Engineer: The target is a lactococcin 972 family bacteriocin: MKIKTLVAAAVVGVAALMPSASQAATAATGGFYWSPDGGAQSASLNDPRSGHCYTLRGTHPPFYAMNATDRTARYYSSAGCSGYRGSVAPGMSGNVTRYVKFG

The starting minibinder has 93 residues: VNNSDSDNQKEAKLLGKGKGKLKDGSNALIYLFRSGDFYFLKIIIIDKNGKKTIAFAPLSEDQAEAFLTKDLKKAKSIVRKIVDDEDFEFEFV

In silico complex, binder last:
Amino acid sequence: MKIKTLVAAAVVGVAALMPSASQAATAATGGFYWSPDGGAQSASLNDPRSGHCYTLRGTHPPFYAMNATDRTARYYSSAGCSGYRGSVAPGMSGNVTRYVKFG
Amino acid sequence: VNNSDSDNQKEAKLLGKGKGKLKDGSNALIYLFRSGDFYFLKIIIIDKNGKKTIAFAPLSEDQAEAFLTKDLKKAKSIVRKIVDDEDFEFEFV
């Protein structure tokens, strides 16, 4: 049974006025957390770079992860983030592969 | 040299532990983590058949403070909402 948790206070109010003008924000805001071994350890990416392909640490993917950033986390079958497999929206959780890109 | 660490991945720092029991008899292990300025709980629920479910819950600073100061009443209330179990019993480890 999975417990789905809503993102609490995920974004500190930037959303309110975002005007977003977005200066080309090159990073997501917030944290991306995952279970690298299914046990008591946790790993994170804080404010991950948009467009950068991350190779997640861990002993056996897929990894259960929580996307507490403001950007979609896309995951891929191959190193360098090729072979799109799916996504985890902001505030959502799910199993991801080892290769993840934000934005 | 292993520049793979240059991806800025961090092992989140474990700051505290809790345990509890759900109404259905499942046991929960609750871990408070910090990474940079972010706090979150990892909750591992083990049902009566031994099956594990993992959950993460981001915490605001005010919520994390309840765990850091071992405010049992507030911490229990936070976890009860996350696991959707108003009878959840919680204690710090």

Where do they meet?

Analyst: The binder's sheet covers target strands around Tyr33, Asn46 and Met66, plus the target's Gly38 to Ser42 loop. Binder Lys10 and Ala12 pair backbones with target Ser44 and Ser42. All structures and outcomes here are computed predictions, not assay results.

Engineer: With that as the baseline, what does p.Lys42Arg do?

Analyst: Binder Lys42 hydrogen-bonds to target Ser35 and the backbone of Gly39 and Gln41. The replacement brings a large predicted loss. No reliable pose emerges; arginine's broader tip may not fit this loop.

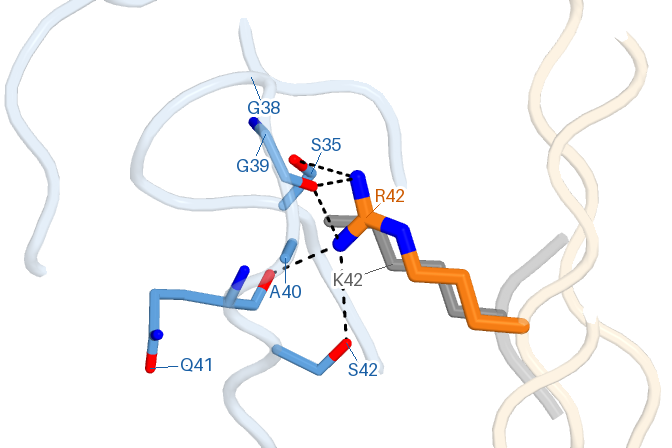
The p.Lys42Arg site, with the old side chain gray, the new orange, and target residues including Ser35, Gly39 and Gln41 blue. In every panel, a dashed line is a polar contact in that particular model; the text counts only contacts that most of the models share.

Engineer: And p.Phe56Glu?

Analyst: Phe56 rests against target Tyr33, Trp34, Ser35, Tyr64 and Met66. The modelled interface deteriorates sharply. The binder has no dependable placement, plausibly because a charge suits this largely hydrophobic patch poorly.

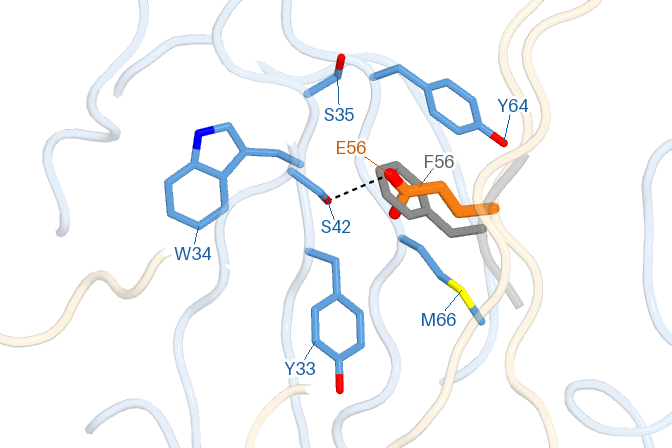
Replacement p.Phe56Glu beside target Tyr33, Tyr64 and Met66.

Engineer: What about p.Asn8Phe, in a loop?

Analyst: Asn8 grazes target Ser44, Leu45 and Asn46. This mutant is less likely to bind, by the model. The ring also brushes target Tyr54, and binder Phe33 leaves target Gln41, but neither clearly explains the loss.

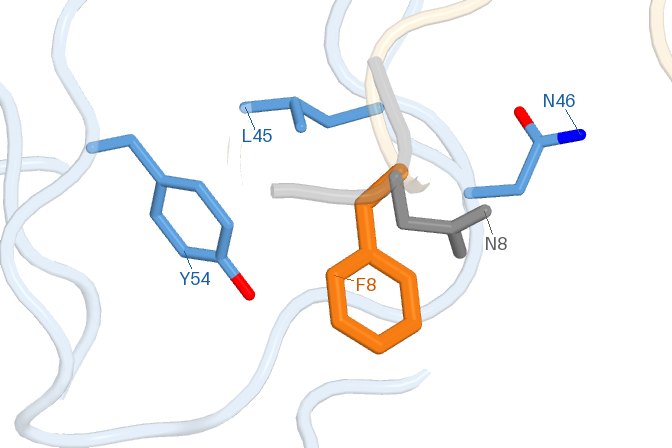
Replacement p.Asn8Phe near target Leu45, Asn46 and Tyr54.

Engineer: Next door, p.Gln9Val?

Analyst: Gln9 lies against target Trp34, Leu45, Leu56 and Arg57, hydrogen-bonding to the Thr55 and Arg57 backbone. Valine is predicted to diminish binding. Only the Trp34 and Leu45 contacts survive, suggesting that glutamine's reach and amide matter.

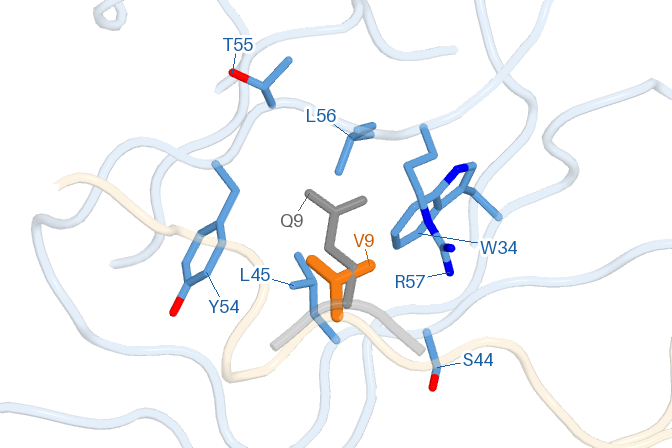
Replacement p.Gln9Val with target Trp34, Leu45, Thr55 and Arg57.

Engineer: How does p.Asp7Phe fare?

Analyst: Loop residue Asp7 only skims target His52. The result is a predicted loss. The binder docks differently, with Phe7 brushing target Ser42; aspartate's faint contact doesn't explain why.

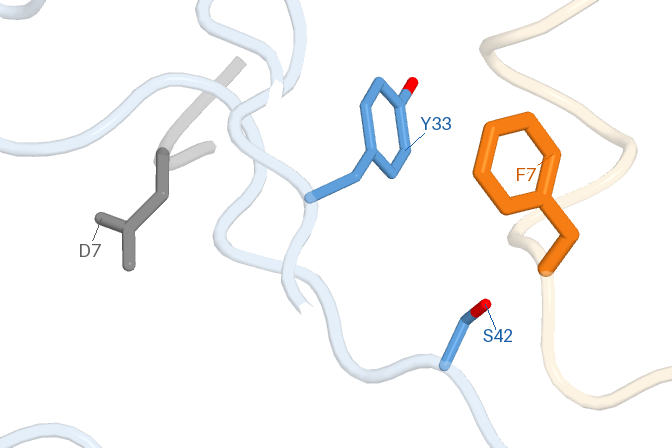
Replacement p.Asp7Phe near target Tyr33 and Ser42, with the old binder overlaid on the new pose.

Engineer: And p.Tyr31Arg, on the second strand?

Analyst: Tyr31 leans on target Ala40. The modelled interface deteriorates. Arginine keeps that contact and binder Asp5 gains a salt bridge to target Arg49, but binder Phe33 loses target Gln41. A ring may support this loop better.

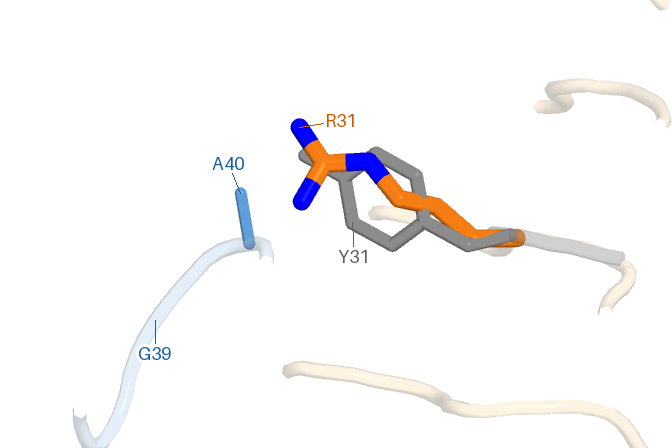
Replacement p.Tyr31Arg beside target Gly39 and Ala40.

Engineer: What happens with p.Phe56Thr?

Analyst: Phe56 covers the target patch around Tyr33, Tyr64 and Met66. Threonine is predicted to diminish binding greatly. No trustworthy pose remains, and since threonine is uncharged, losing the ring probably underlies both results here.

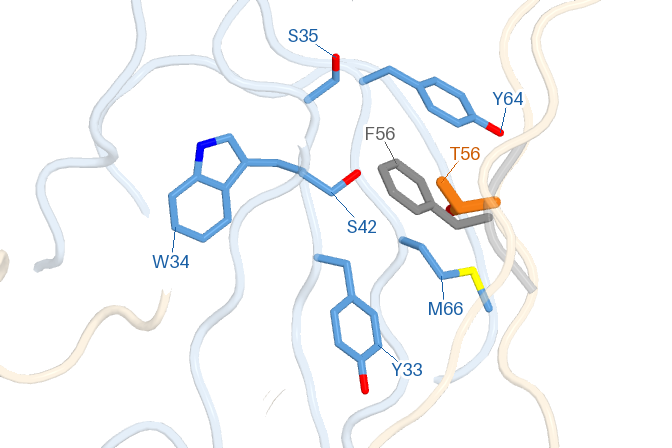
Replacement p.Phe56Thr facing target Tyr33, Tyr64 and Met66.

Engineer: And p.Asp7Tyr?

Analyst: Asp7 has just its glancing contact with target His52. The predicted loss is large. The pose shifts: Tyr7 grazes target Asn46, binder Ala12 and Ser35 engage target Tyr33, and binder Gln9 loses target Trp34, Leu45 and Thr55. Both aromatics may unsettle the loop carrying Gln9.

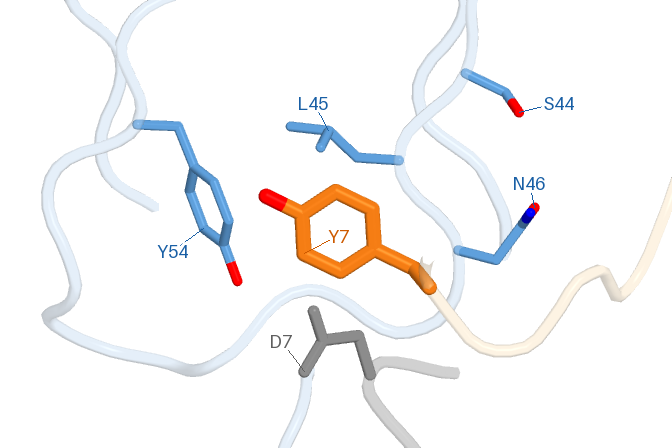
Replacement p.Asp7Tyr near target Leu45 and Asn46, with the old binder overlaid on the new pose.

Engineer: What of p.Ile45Leu, on the third strand?

Analyst: Ile45 has no lasting target contact. Predicted binding is essentially unchanged. Leucine meets target Met1, outside the main site, while binder Pro58 loses target Ala68. The baseline is still the starting design.

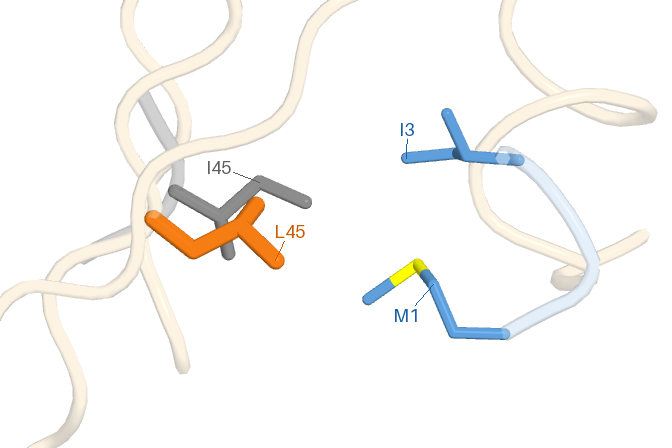
Replacement p.Ile45Leu with target Met1 and Ile3.

Engineer: How about p.Gly36Asp?

Analyst: Gly36, in a loop, scarcely reaches target Asn46. Aspartate gives a predicted gain and joins the baseline. It hydrogen-bonds to Asn46, probably reinforcing the bonds binder Ser35 makes there.

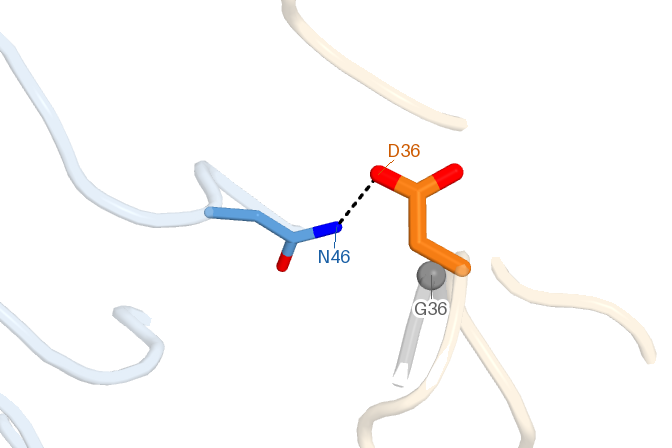
Replacement p.Gly36Asp beside target Asn46.

Engineer: On that baseline, p.Phe33Trp?

Analyst: Phe33, on the second strand, now rests on target Ser42. By the model, the mutant is far less likely to bind. Tryptophan touches target Ala40, Gln41 and Ser42 and hydrogen-bonds to Ser42, so the contacts don't explain the loss. Its bulk may strain the fit.

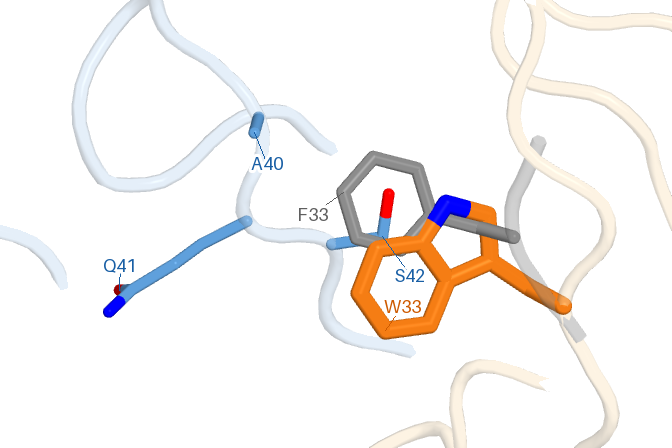
Replacement p.Phe33Trp against target Ala40, Gln41 and Ser42.

Engineer: And p.Phe38His?

Analyst: Phe38, on the third strand, sits against target Gly30, Asn46 and Asp47. The prediction holds level, so phenylalanine stays. Histidine retains only Asn46; perhaps its polarity compensates for the reduced packing.

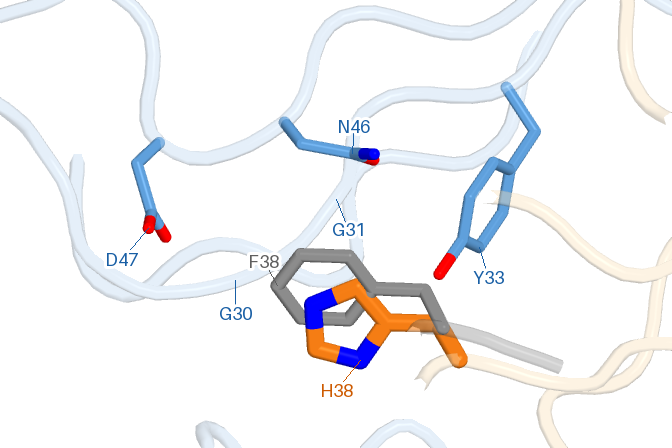
Replacement p.Phe38His near target Gly30, Asn46 and Asp47.

Engineer: What does p.Ile54Met do?

Analyst: Ile54, on the fourth strand, contacts target Gly38 and Tyr64. Modelled binding is about the same, and isoleucine remains. Methionine adds contact with target Ser35 and a backbone hydrogen bond to Tyr64, possibly offset by binder Ser35 losing its backbone bond to target Asn46.

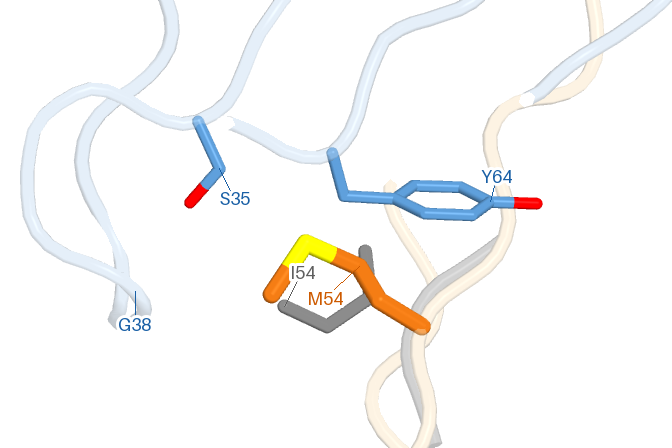
Replacement p.Ile54Met with target Ser35, Gly38 and Tyr64.

Engineer: And p.Lys42Leu?

Analyst: Lys42 bonds to target Ser35, Gly39 and Gln41. The modelled interface deteriorates severely. The pose shifts and leucine merely touches target Ala40, presumably because its side chain cannot donate hydrogen bonds.

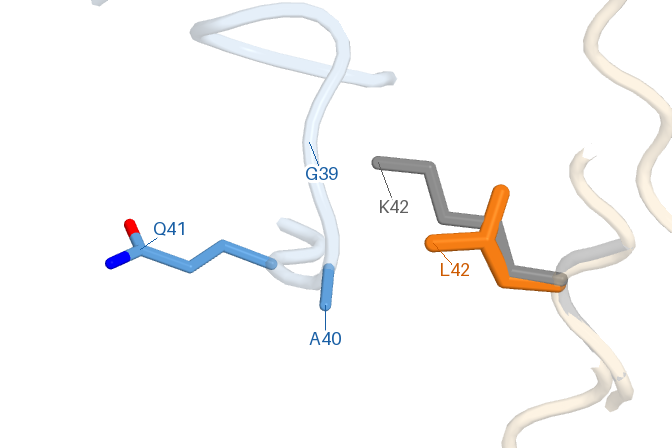
Replacement p.Lys42Leu near target Gly39, Ala40 and Gln41, with the old binder overlaid on the new pose.

Engineer: What about p.Pro58Ala?

Analyst: Pro58, on the fourth strand, meets target Met66 and Ala68. There is no appreciable predicted change, so proline stays. Alanine only brushes those residues and target Val7 and Tyr33, while binder Ser35 loses its backbone bond to target Asn46. Proline's packing seems dispensable.

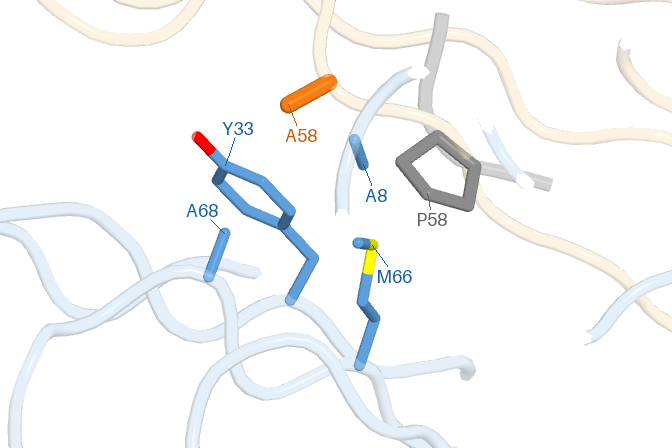
Replacement p.Pro58Ala near target Tyr33, Met66 and Ala68.

Engineer: How does p.Phe38Tyr fare?

Analyst: Phe38 lies against target Gly30, Asn46 and Asp47 without hydrogen bonds. Tyrosine is predicted to boost binding and joins Asp36 in the baseline. It keeps those contacts and adds hydrogen bonds to target Asp47 and the Gly30 backbone. Unlike histidine, it apparently supplies polarity without sacrificing packing.

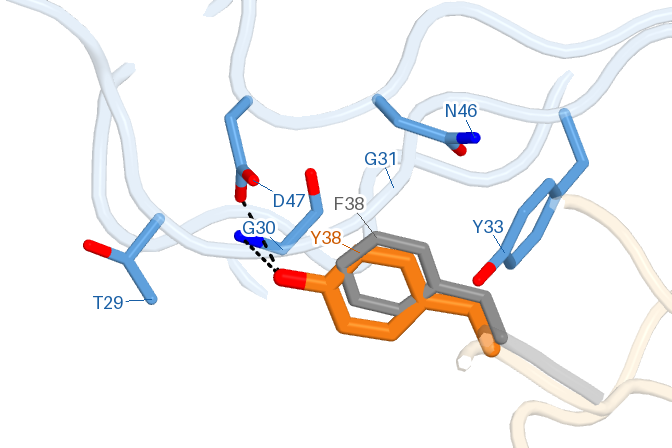
Replacement p.Phe38Tyr beside target Gly30, Asn46 and Asp47.

Engineer: From there, p.Lys42Tyr?

Analyst: Lys42 still links target Ser35, Gly39 and Gln41. A predicted loss follows. Tyrosine lies along the loop and bonds to Ser35 and Gly39, but not Gln41. Binder Phe33 regains target Gln41, while binder Ala12 and Ile54 lose packing with target Ser42 and Gly38. Lysine's compact, flexible tip seems to satisfy this loop best.

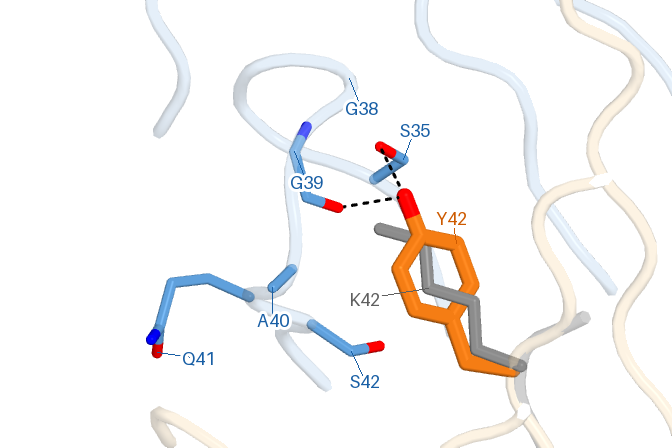
Replacement p.Lys42Tyr among target Ser35, Gly39, Ala40 and Gln41.

Engineer: And p.Ser60Thr?

Analyst: Loop residue Ser60 makes no persistent target contact. Predicted binding hardly moves, and the baseline stands. Threonine finds no partner either, which likely explains the indifference.

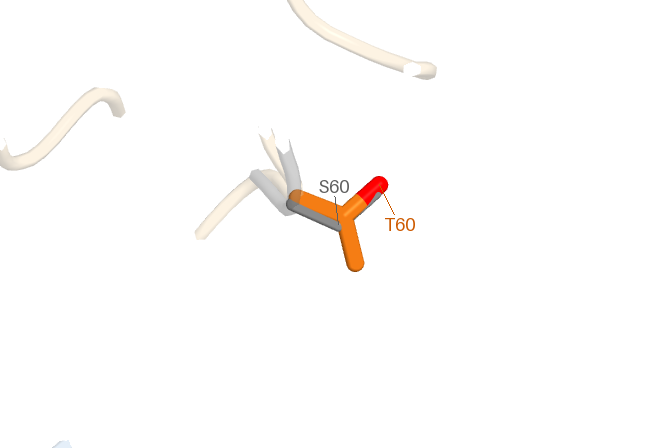
Replacement p.Ser60Thr, with no target residue near enough to draw.

Engineer: Which design comes out best?

Analyst: The p.Gly36Asp/p.Phe38Tyr mutant, which has a confidently modelled interface and is predicted far more likely to bind than the start: VNNSDSDNQKEAKLLGKGKGKLKDGSNALIYLFRSDDYYFLKIIIIDKNGKKTIAFAPLSEDQAEAFLTKDLKKAKSIVRKIVDDEDFEFEFV

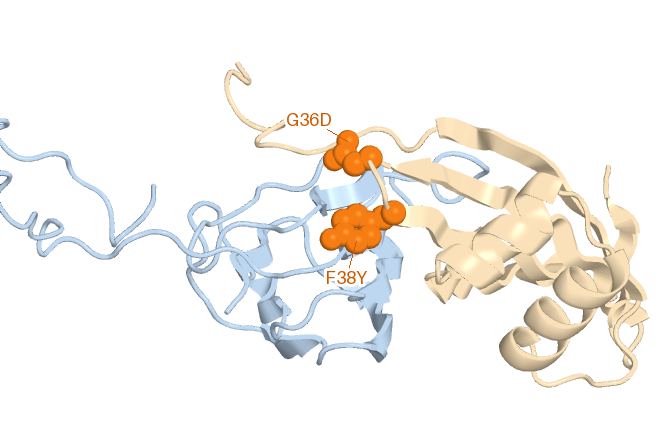
The final complex, with the target pale blue, the binder pale orange, and the p.Gly36Asp/p.Phe38Tyr side chains as orange spheres.

Engineer: So what does this target want from a binder?

Analyst: The predictions favor Phe56 on the target's hydrophobic patch, Lys42 bonding into its Gly39 to Gln41 loop, and Gln9 reaching the backbone of target Thr55 and Arg57. They also favor keeping the rings of binder Tyr31 and Phe33. Around target Asn46 and Asp47, they reward hydrogen bonds that preserve packing, as binder Asp36 and Tyr38 provide.

Binder positions 45, 54, 58 and 60 tolerate the modest replacements tried. The predictions argue against aromatics at 7, phenylalanine at 8, tryptophan at 33, polar side chains lacking a ring at 56, and swapping Lys42, even for arginine.